User: What is the target, and where does the antibody sit?

Model: It is a bacterial 4a-hydroxytetrahydrobiopterin dehydratase. The antibody Fv sits along an exposed strand and its neighbouring loops and helices.

User: Here is the target: MDISKLTNSEITEELKNRLQHWKLIENKLQASFKLTSFAESLTLIAQIGTISEKLDHHAEIWNLYDQVTLSVWSHDAGGITERDLEFAQQATSAYQAIAGRGQAYQSQTTTSPPESA

And the starting antibody: VH: QVQLVQSGAEVKKPGSSVKVSCKASGGTLNHYLISWVRQAPGQGLEWMGGIVIVFRIINYAQKFQGRVTITADESTSTAYMELSSLRSEDTAVYYCARNGALRNGDFFIIGMYMLIWGQGTTVTVSS VL: QSALTQPASVSASPGQSITISCTGTSSDVGGLGFVSWYQQHPGKAPKLLIFDVSKRASGVSHRFSGSKSGNTASLTISGLQAEDEADYYCASLADGPQFVFGTGTKVTVL

The predicted pose of the binder on its target:
């Protein structure tokens, strides 16, 4: 089941509905994620490593400072399978958790100094 | 050992375009950041832009946006830089450079430094 | 984006130490910006000396060292030798995958 090649219609629907960071480029799923720092990029890459081991499925990982590009496909199926979509979904969730932590920290920093007890 | 070999010197008229090539020998450019840097006579270095060939990722310095076009040919590991609407102040030596990287199989971390430099291509813009 | 500011020239006698400053902003040198240093002899392509602020490239003499504090990075050349006479450029990563070079420093060995 996981090794079955998906049709272009199936892929397009998934990308449109819940994998909006991802594109189909030359029969591979590709996404570029921008973080706020090199440290956040390395954090994402470490989580991608964990995802890859859990799914027994590996992507090309490219990093320049605060940017991470992922490219994934199923060589044994000659295209995109459910395993690629699951990888993309988990990678996106990892990215959103890291980006949300940075966003939430910045949003929660208020102007008032602590009150004296 | 990787070497970057650039195309030969060019003499151009104002208003024309120039296209400089940068080819790897003894290695590949495809997963690396390839930068273009220029140096006018007696002046400093200016970063113009860069490309990651395999992912079609291209970034341009704001000063050159709209006049510079960076392209590549993955099959020959060759990068190109084309500068249009040439002016006399575009007279310079143009370098390509490959950033350093840490690589382990399909995992690439690109260094924030220019490690391997081409020999430079002199472009002279004169009437 | 404006070039990083370097002194135009620095001179010293053989055996002395010199320091070249490279001043940017909080969005490049002063942030998490990784600073690199390049040596360029006349008519030659630049050569990487220092990357990631303070790490020496392979084959570069321990006489070269790098540091940064606030918005200013520094290259120190100790035990100055005749072959150190060259132009020196810093560079920093800026917002986006943009690189910005310093204005350059001519080092003269007296």

What holds them together?

Model: Every structure and outcome here is computed, and none comes from an experiment. With each chain numbered sequentially, heavy-chain D106, F108 and I110 in CDR-H3 pair their backbones with target I61 and N63. Hydrophobic side chains cover target W62, L64 and Y65, flanked by the target's acidic E60 and D66. Each step mutates the best design so far, the incumbent.

User: What do heavy-chain V52->I and M112->Y do?

Model: Predicted binding is reduced. Valine rests on target W62 and methionine on target L64 and Y65. The larger replacements may crowd the interface, but the model cannot place this mutant reliably.

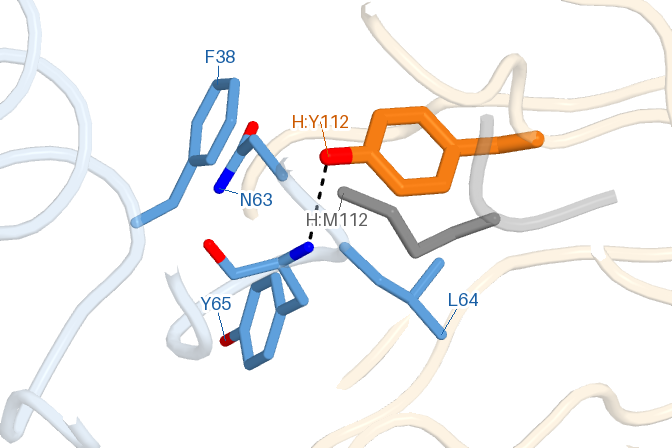
Heavy-chain M112->Y near target L64 and Y65, with the old side chain gray, the new orange and the target blue. Throughout, dashed lines are the polar contacts of just the one model drawn; the discussion ignores those that don't recur across predictions.

User: And heavy-chain H31->K with M112->T?

Model: The pair is predicted to be neutral. Lysine trades histidine's hydrogen bonds to target E60 and W62 for a salt bridge with E60, while threonine loses most of methionine's packing. These effects may cancel.

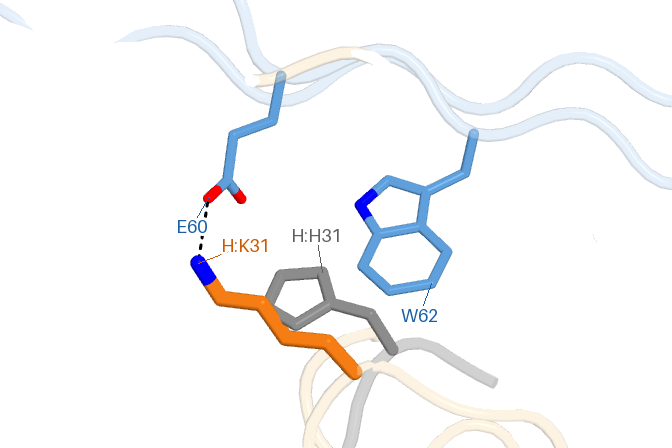
Heavy-chain H31->K beside target E60 and W62.

User: What about light-chain L32->Y and L93->F?

Model: Predicted binding is unchanged, so the starting design stays. Both rings lie against target Y65, as the leucines do, apparently adding little.

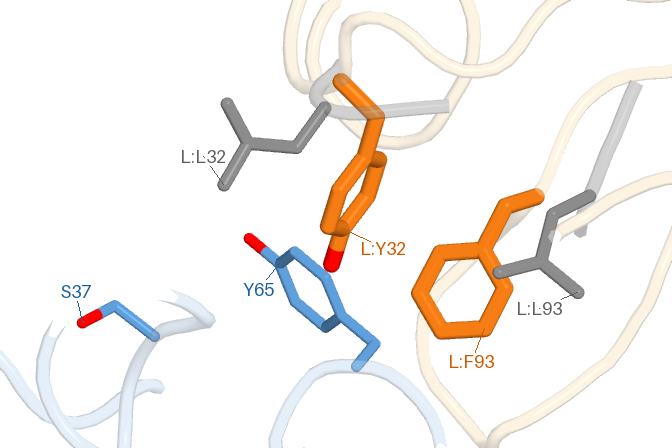
Light-chain L32->Y and L93->F with target S37 and Y65.

User: Light-chain L93->V and P97->A?

Model: This is a predicted gain, and both carry forward. Valine keeps target Y65, and alanine settles against target L64, which proline only grazes. The pose shifts: light-chain G96 gains a backbone hydrogen bond to target D66, light-chain D95 approaches that same acid, and heavy-chain H31 loses its hydrogen bonds. Smaller residues may let CDR-L3 sit closer.

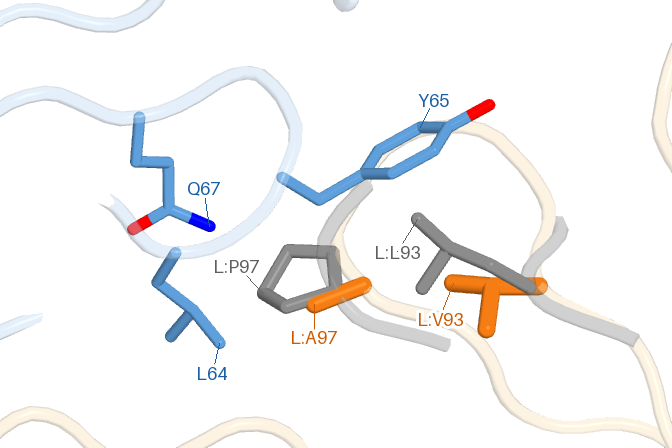
Light-chain L93->V and P97->A near target L64, Y65 and Q67, with the old binder overlaid on the new pose.

User: How do heavy-chain F107->V and light-chain D95->M fare?

Model: Predicted affinity is about the same. Methionine removes the like-charge pairing with target D66 and reaches target T36, but valine holds only target I61, where phenylalanine also covers I45. One change may offset the other.

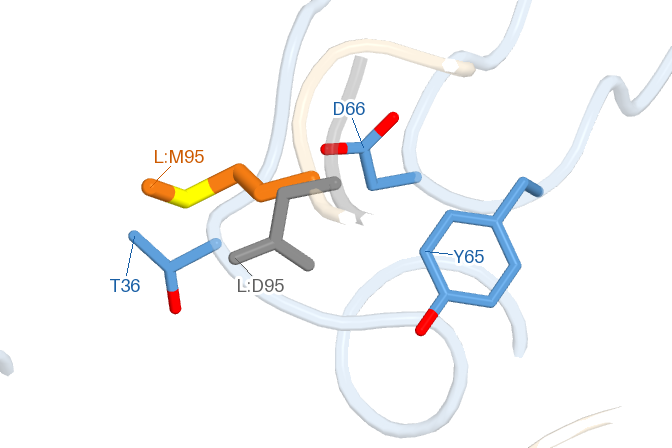
Light-chain D95->M among target T36, Y65 and D66.

User: Heavy-chain H31->L with light-chain V93->F?

Model: Predicted binding is sharply reduced. Leucine swaps histidine's packing on target W62 for a backbone hydrogen bond, and phenylalanine meets target L64 as well as Y65. These contacts do not explain so large a drop.

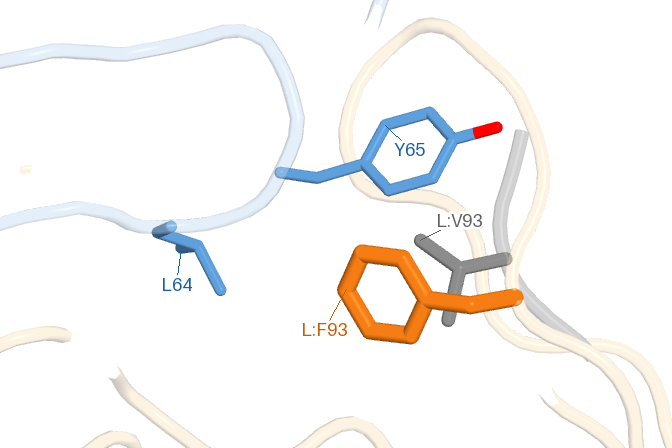
Light-chain V93->F beside target L64 and Y65.

User: What comes of heavy-chain D106->N and light-chain D95->S?

Model: Predicted binding is improved, making this the incumbent. The aspartates sit near target E60 and D66, respectively. Asparagine keeps the backbone bond to target I61 without the charge, and serine hydrogen-bonds to D66. Relief of repulsion is the likely reason, though neither mutation is tested alone.

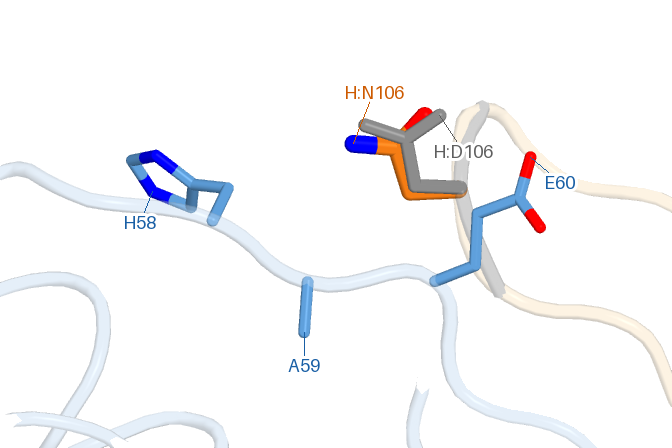
Heavy-chain D106->N near target H58, A59 and E60.

User: And heavy-chain R56->Y with F107->H?

Model: The model finds binding about equally likely. Tyrosine gives up arginine's salt bridge to target E26, and histidine keeps target I61 but loses I45. Neither lost contact appears essential.

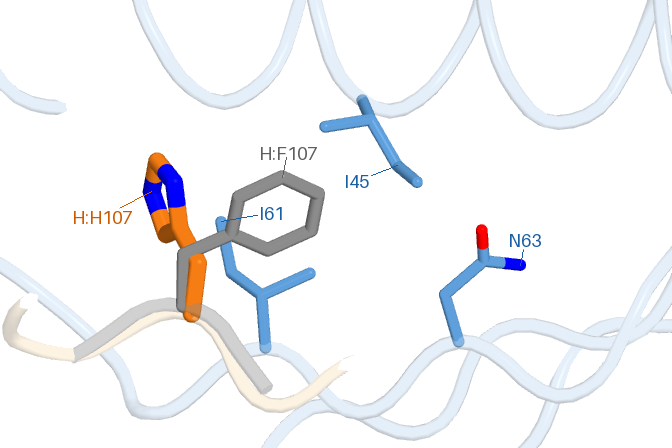
Heavy-chain F107->H with target I45, I61 and N63.

User: Heavy-chain F107->D and light-chain A94->N?

Model: That is a large predicted loss. Aspartate hydrogen-bonds to the backbone of target I61 but leaves target I45, the pose shifts, and heavy-chain N106 loses its backbone pairing. Light-chain residue 94 only brushes target Y65 either way, so the likelier cost is placing a charge against hydrophobic residues.

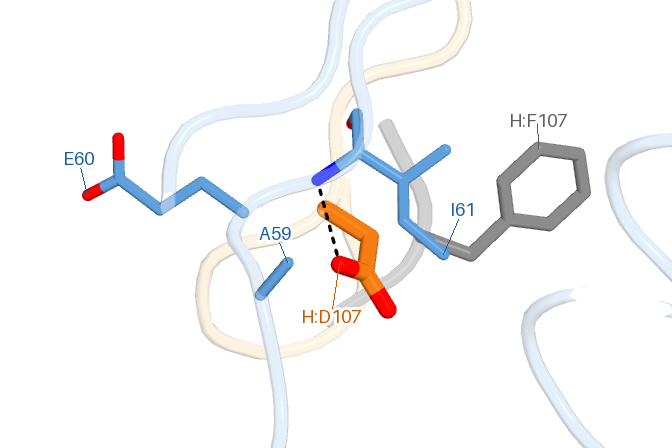
Heavy-chain F107->D near target A59, E60 and I61, with the old binder overlaid on the new pose.

User: What about heavy-chain N104->L and F107->I?

Model: Predicted affinity is higher, and both are kept. Isoleucine covers target I45 and I61 as phenylalanine does, while neither residue at heavy-chain 104 steadily touches the target. Light-chain L32 loses target F38, and light-chain V93 its backbone bond to target Y65, so the contacts leave the gain unexplained.

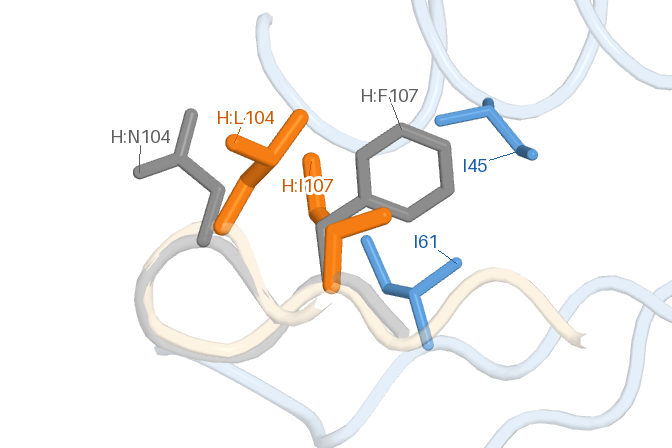
Heavy-chain N104->L and F107->I with target I45 and I61, the old binder overlaid on the new pose.

User: Heavy-chain F108->Y and M112->Q?

Model: This step is predicted to be neutral. Tyrosine preserves the backbone pairing and contact with target W62, though not E60, and glutamine still meets target Y65. In the shifted pose, heavy-chain H31 regains its hydrogen bonds while light-chain F34 loses Y65.

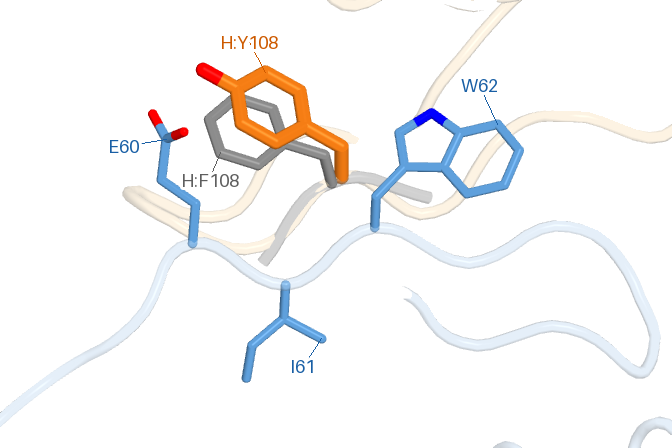
Heavy-chain F108->Y beside target E60, I61 and W62.

User: And heavy-chain I110->L with M112->Q?

Model: Predicted affinity is lower. Leucine retains isoleucine's contacts with target W62, N63 and L64, but the pose moves, glutamine only skims target Y65, and light-chain F34 loses it. Since the previous step tolerates glutamine, leucine's different branching may contribute.

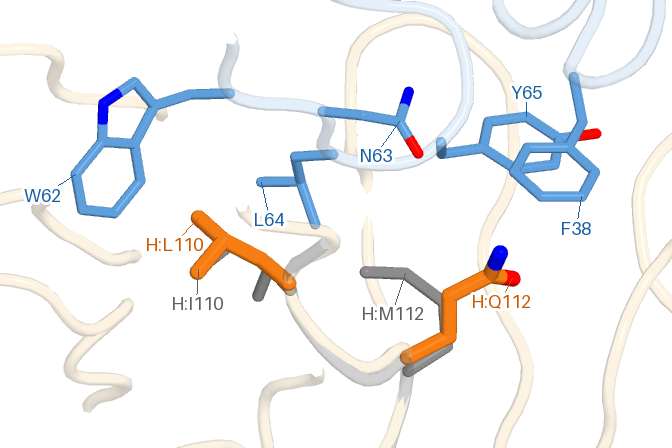
Heavy-chain I110->L and M112->Q near target W62, L64 and Y65.

User: How about heavy-chain H31->F and light-chain A97->G?

Model: This design is less likely to bind, by the model. Phenylalanine makes scant contact with target W62, where histidine packs, and glycine lacks the methyl group that meets target L64. Either loss could matter.

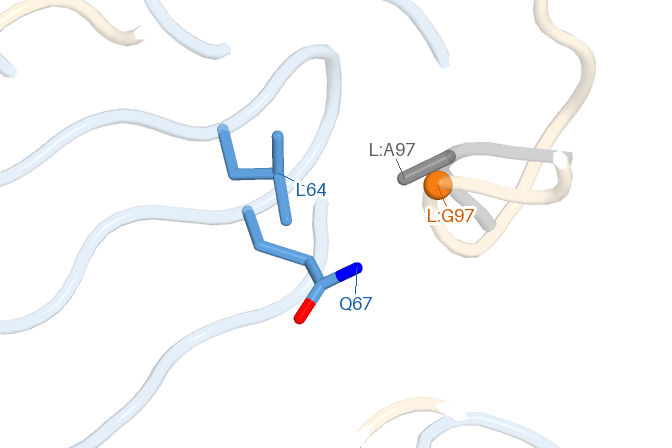
Light-chain A97->G with target L64 and Q67.

User: Heavy-chain I107->V and I109->Y?

Model: Predicted binding is unchanged. Valine still reaches target I45 and I61, and tyrosine's closer contact with target N63 brings no evident benefit.

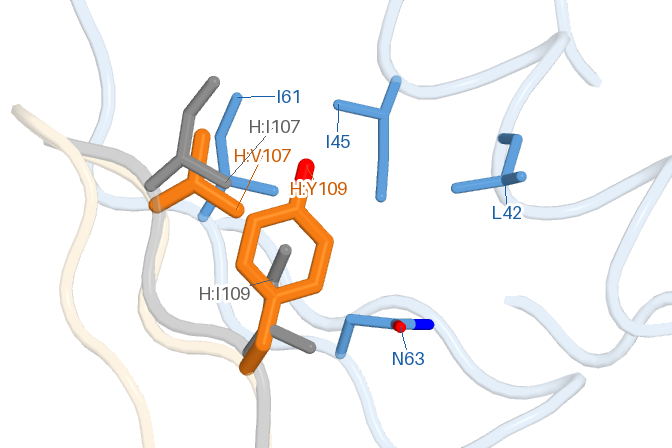
Heavy-chain I107->V and I109->Y among target I45, I61 and N63.

User: What do light-chain F34->L and A94->L do?

Model: They are predicted to be deleterious. The phenylalanine ring spans target F38 and Y65, whereas leucine holds neither, probably for lack of reach. Light-chain residue 94 stays marginal, and heavy-chain N59 loses its hydrogen bond to target Q67.

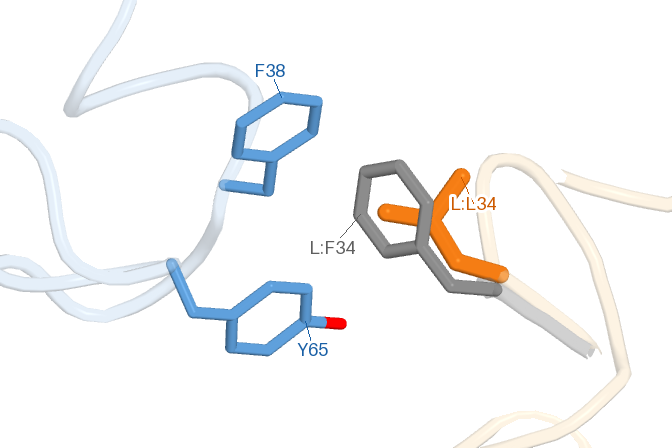
Light-chain F34->L beside target F38 and Y65.

User: And heavy-chain A101->L with F108->Y?

Model: The pair is predicted to be beneficial and is kept. Leucine reaches target W62, where alanine makes no stable contact, and tyrosine preserves phenylalanine's contacts. Light-chain L32 regains target F38, and light-chain V93 its bond to target Y65. Fuller burial of the tryptophan is a plausible cause, though leucine is not tested alone.

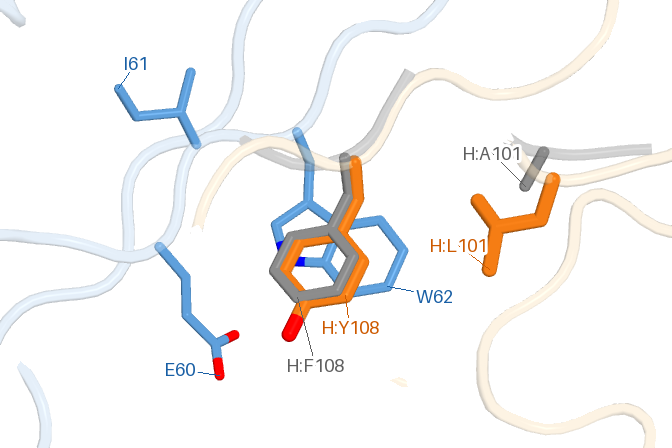
Heavy-chain A101->L and F108->Y with target E60, I61 and W62.

User: Which design is best overall?

Model: This incumbent, whose predicted binding is greatly improved over the start. It carries heavy-chain A101->L, N104->L, D106->N, F107->I and F108->Y, plus light-chain L93->V, D95->S and P97->A.

Its sequence is: VH: QVQLVQSGAEVKKPGSSVKVSCKASGGTLNHYLISWVRQAPGQGLEWMGGIVIVFRIINYAQKFQGRVTITADESTSTAYMELSSLRSEDTAVYYCARNGLLRLGNIYIIGMYMLIWGQGTTVTVSS VL: QSALTQPASVSASPGQSITISCTGTSSDVGGLGFVSWYQQHPGKAPKLLIFDVSKRASGVSHRFSGSKSGNTASLTISGLQAEDEADYYCASVASGAQFVFGTGTKVTVL

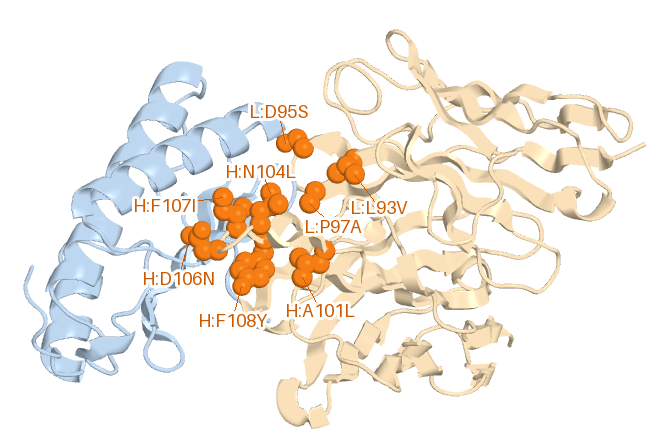
The final complex, with the target pale blue, the binder pale orange and the changed side chains as orange spheres.

User: What does this target want from a binder?

Model: The predictions favor backbone pairing of heavy-chain 106, 108 and 110 with target I61 and N63, surrounded by hydrophobic packing. On the heavy chain, that means L101, F55, I110 and an aromatic 108 around target W62, and an uncharged residue such as isoleucine at 107 against target I61. On the light chain, they favor aromatic F34 across target F38 and Y65, with compact V93 and A97 against target Y65 and L64.

Near target E60 and D66, they favor neutral polar residues at heavy-chain 106 and light-chain 95. Although mutations come in pairs, which limits individual verdicts, the predictions argue against acids there or at heavy-chain 107, and against removing the light-chain F34 ring or A97 methyl group.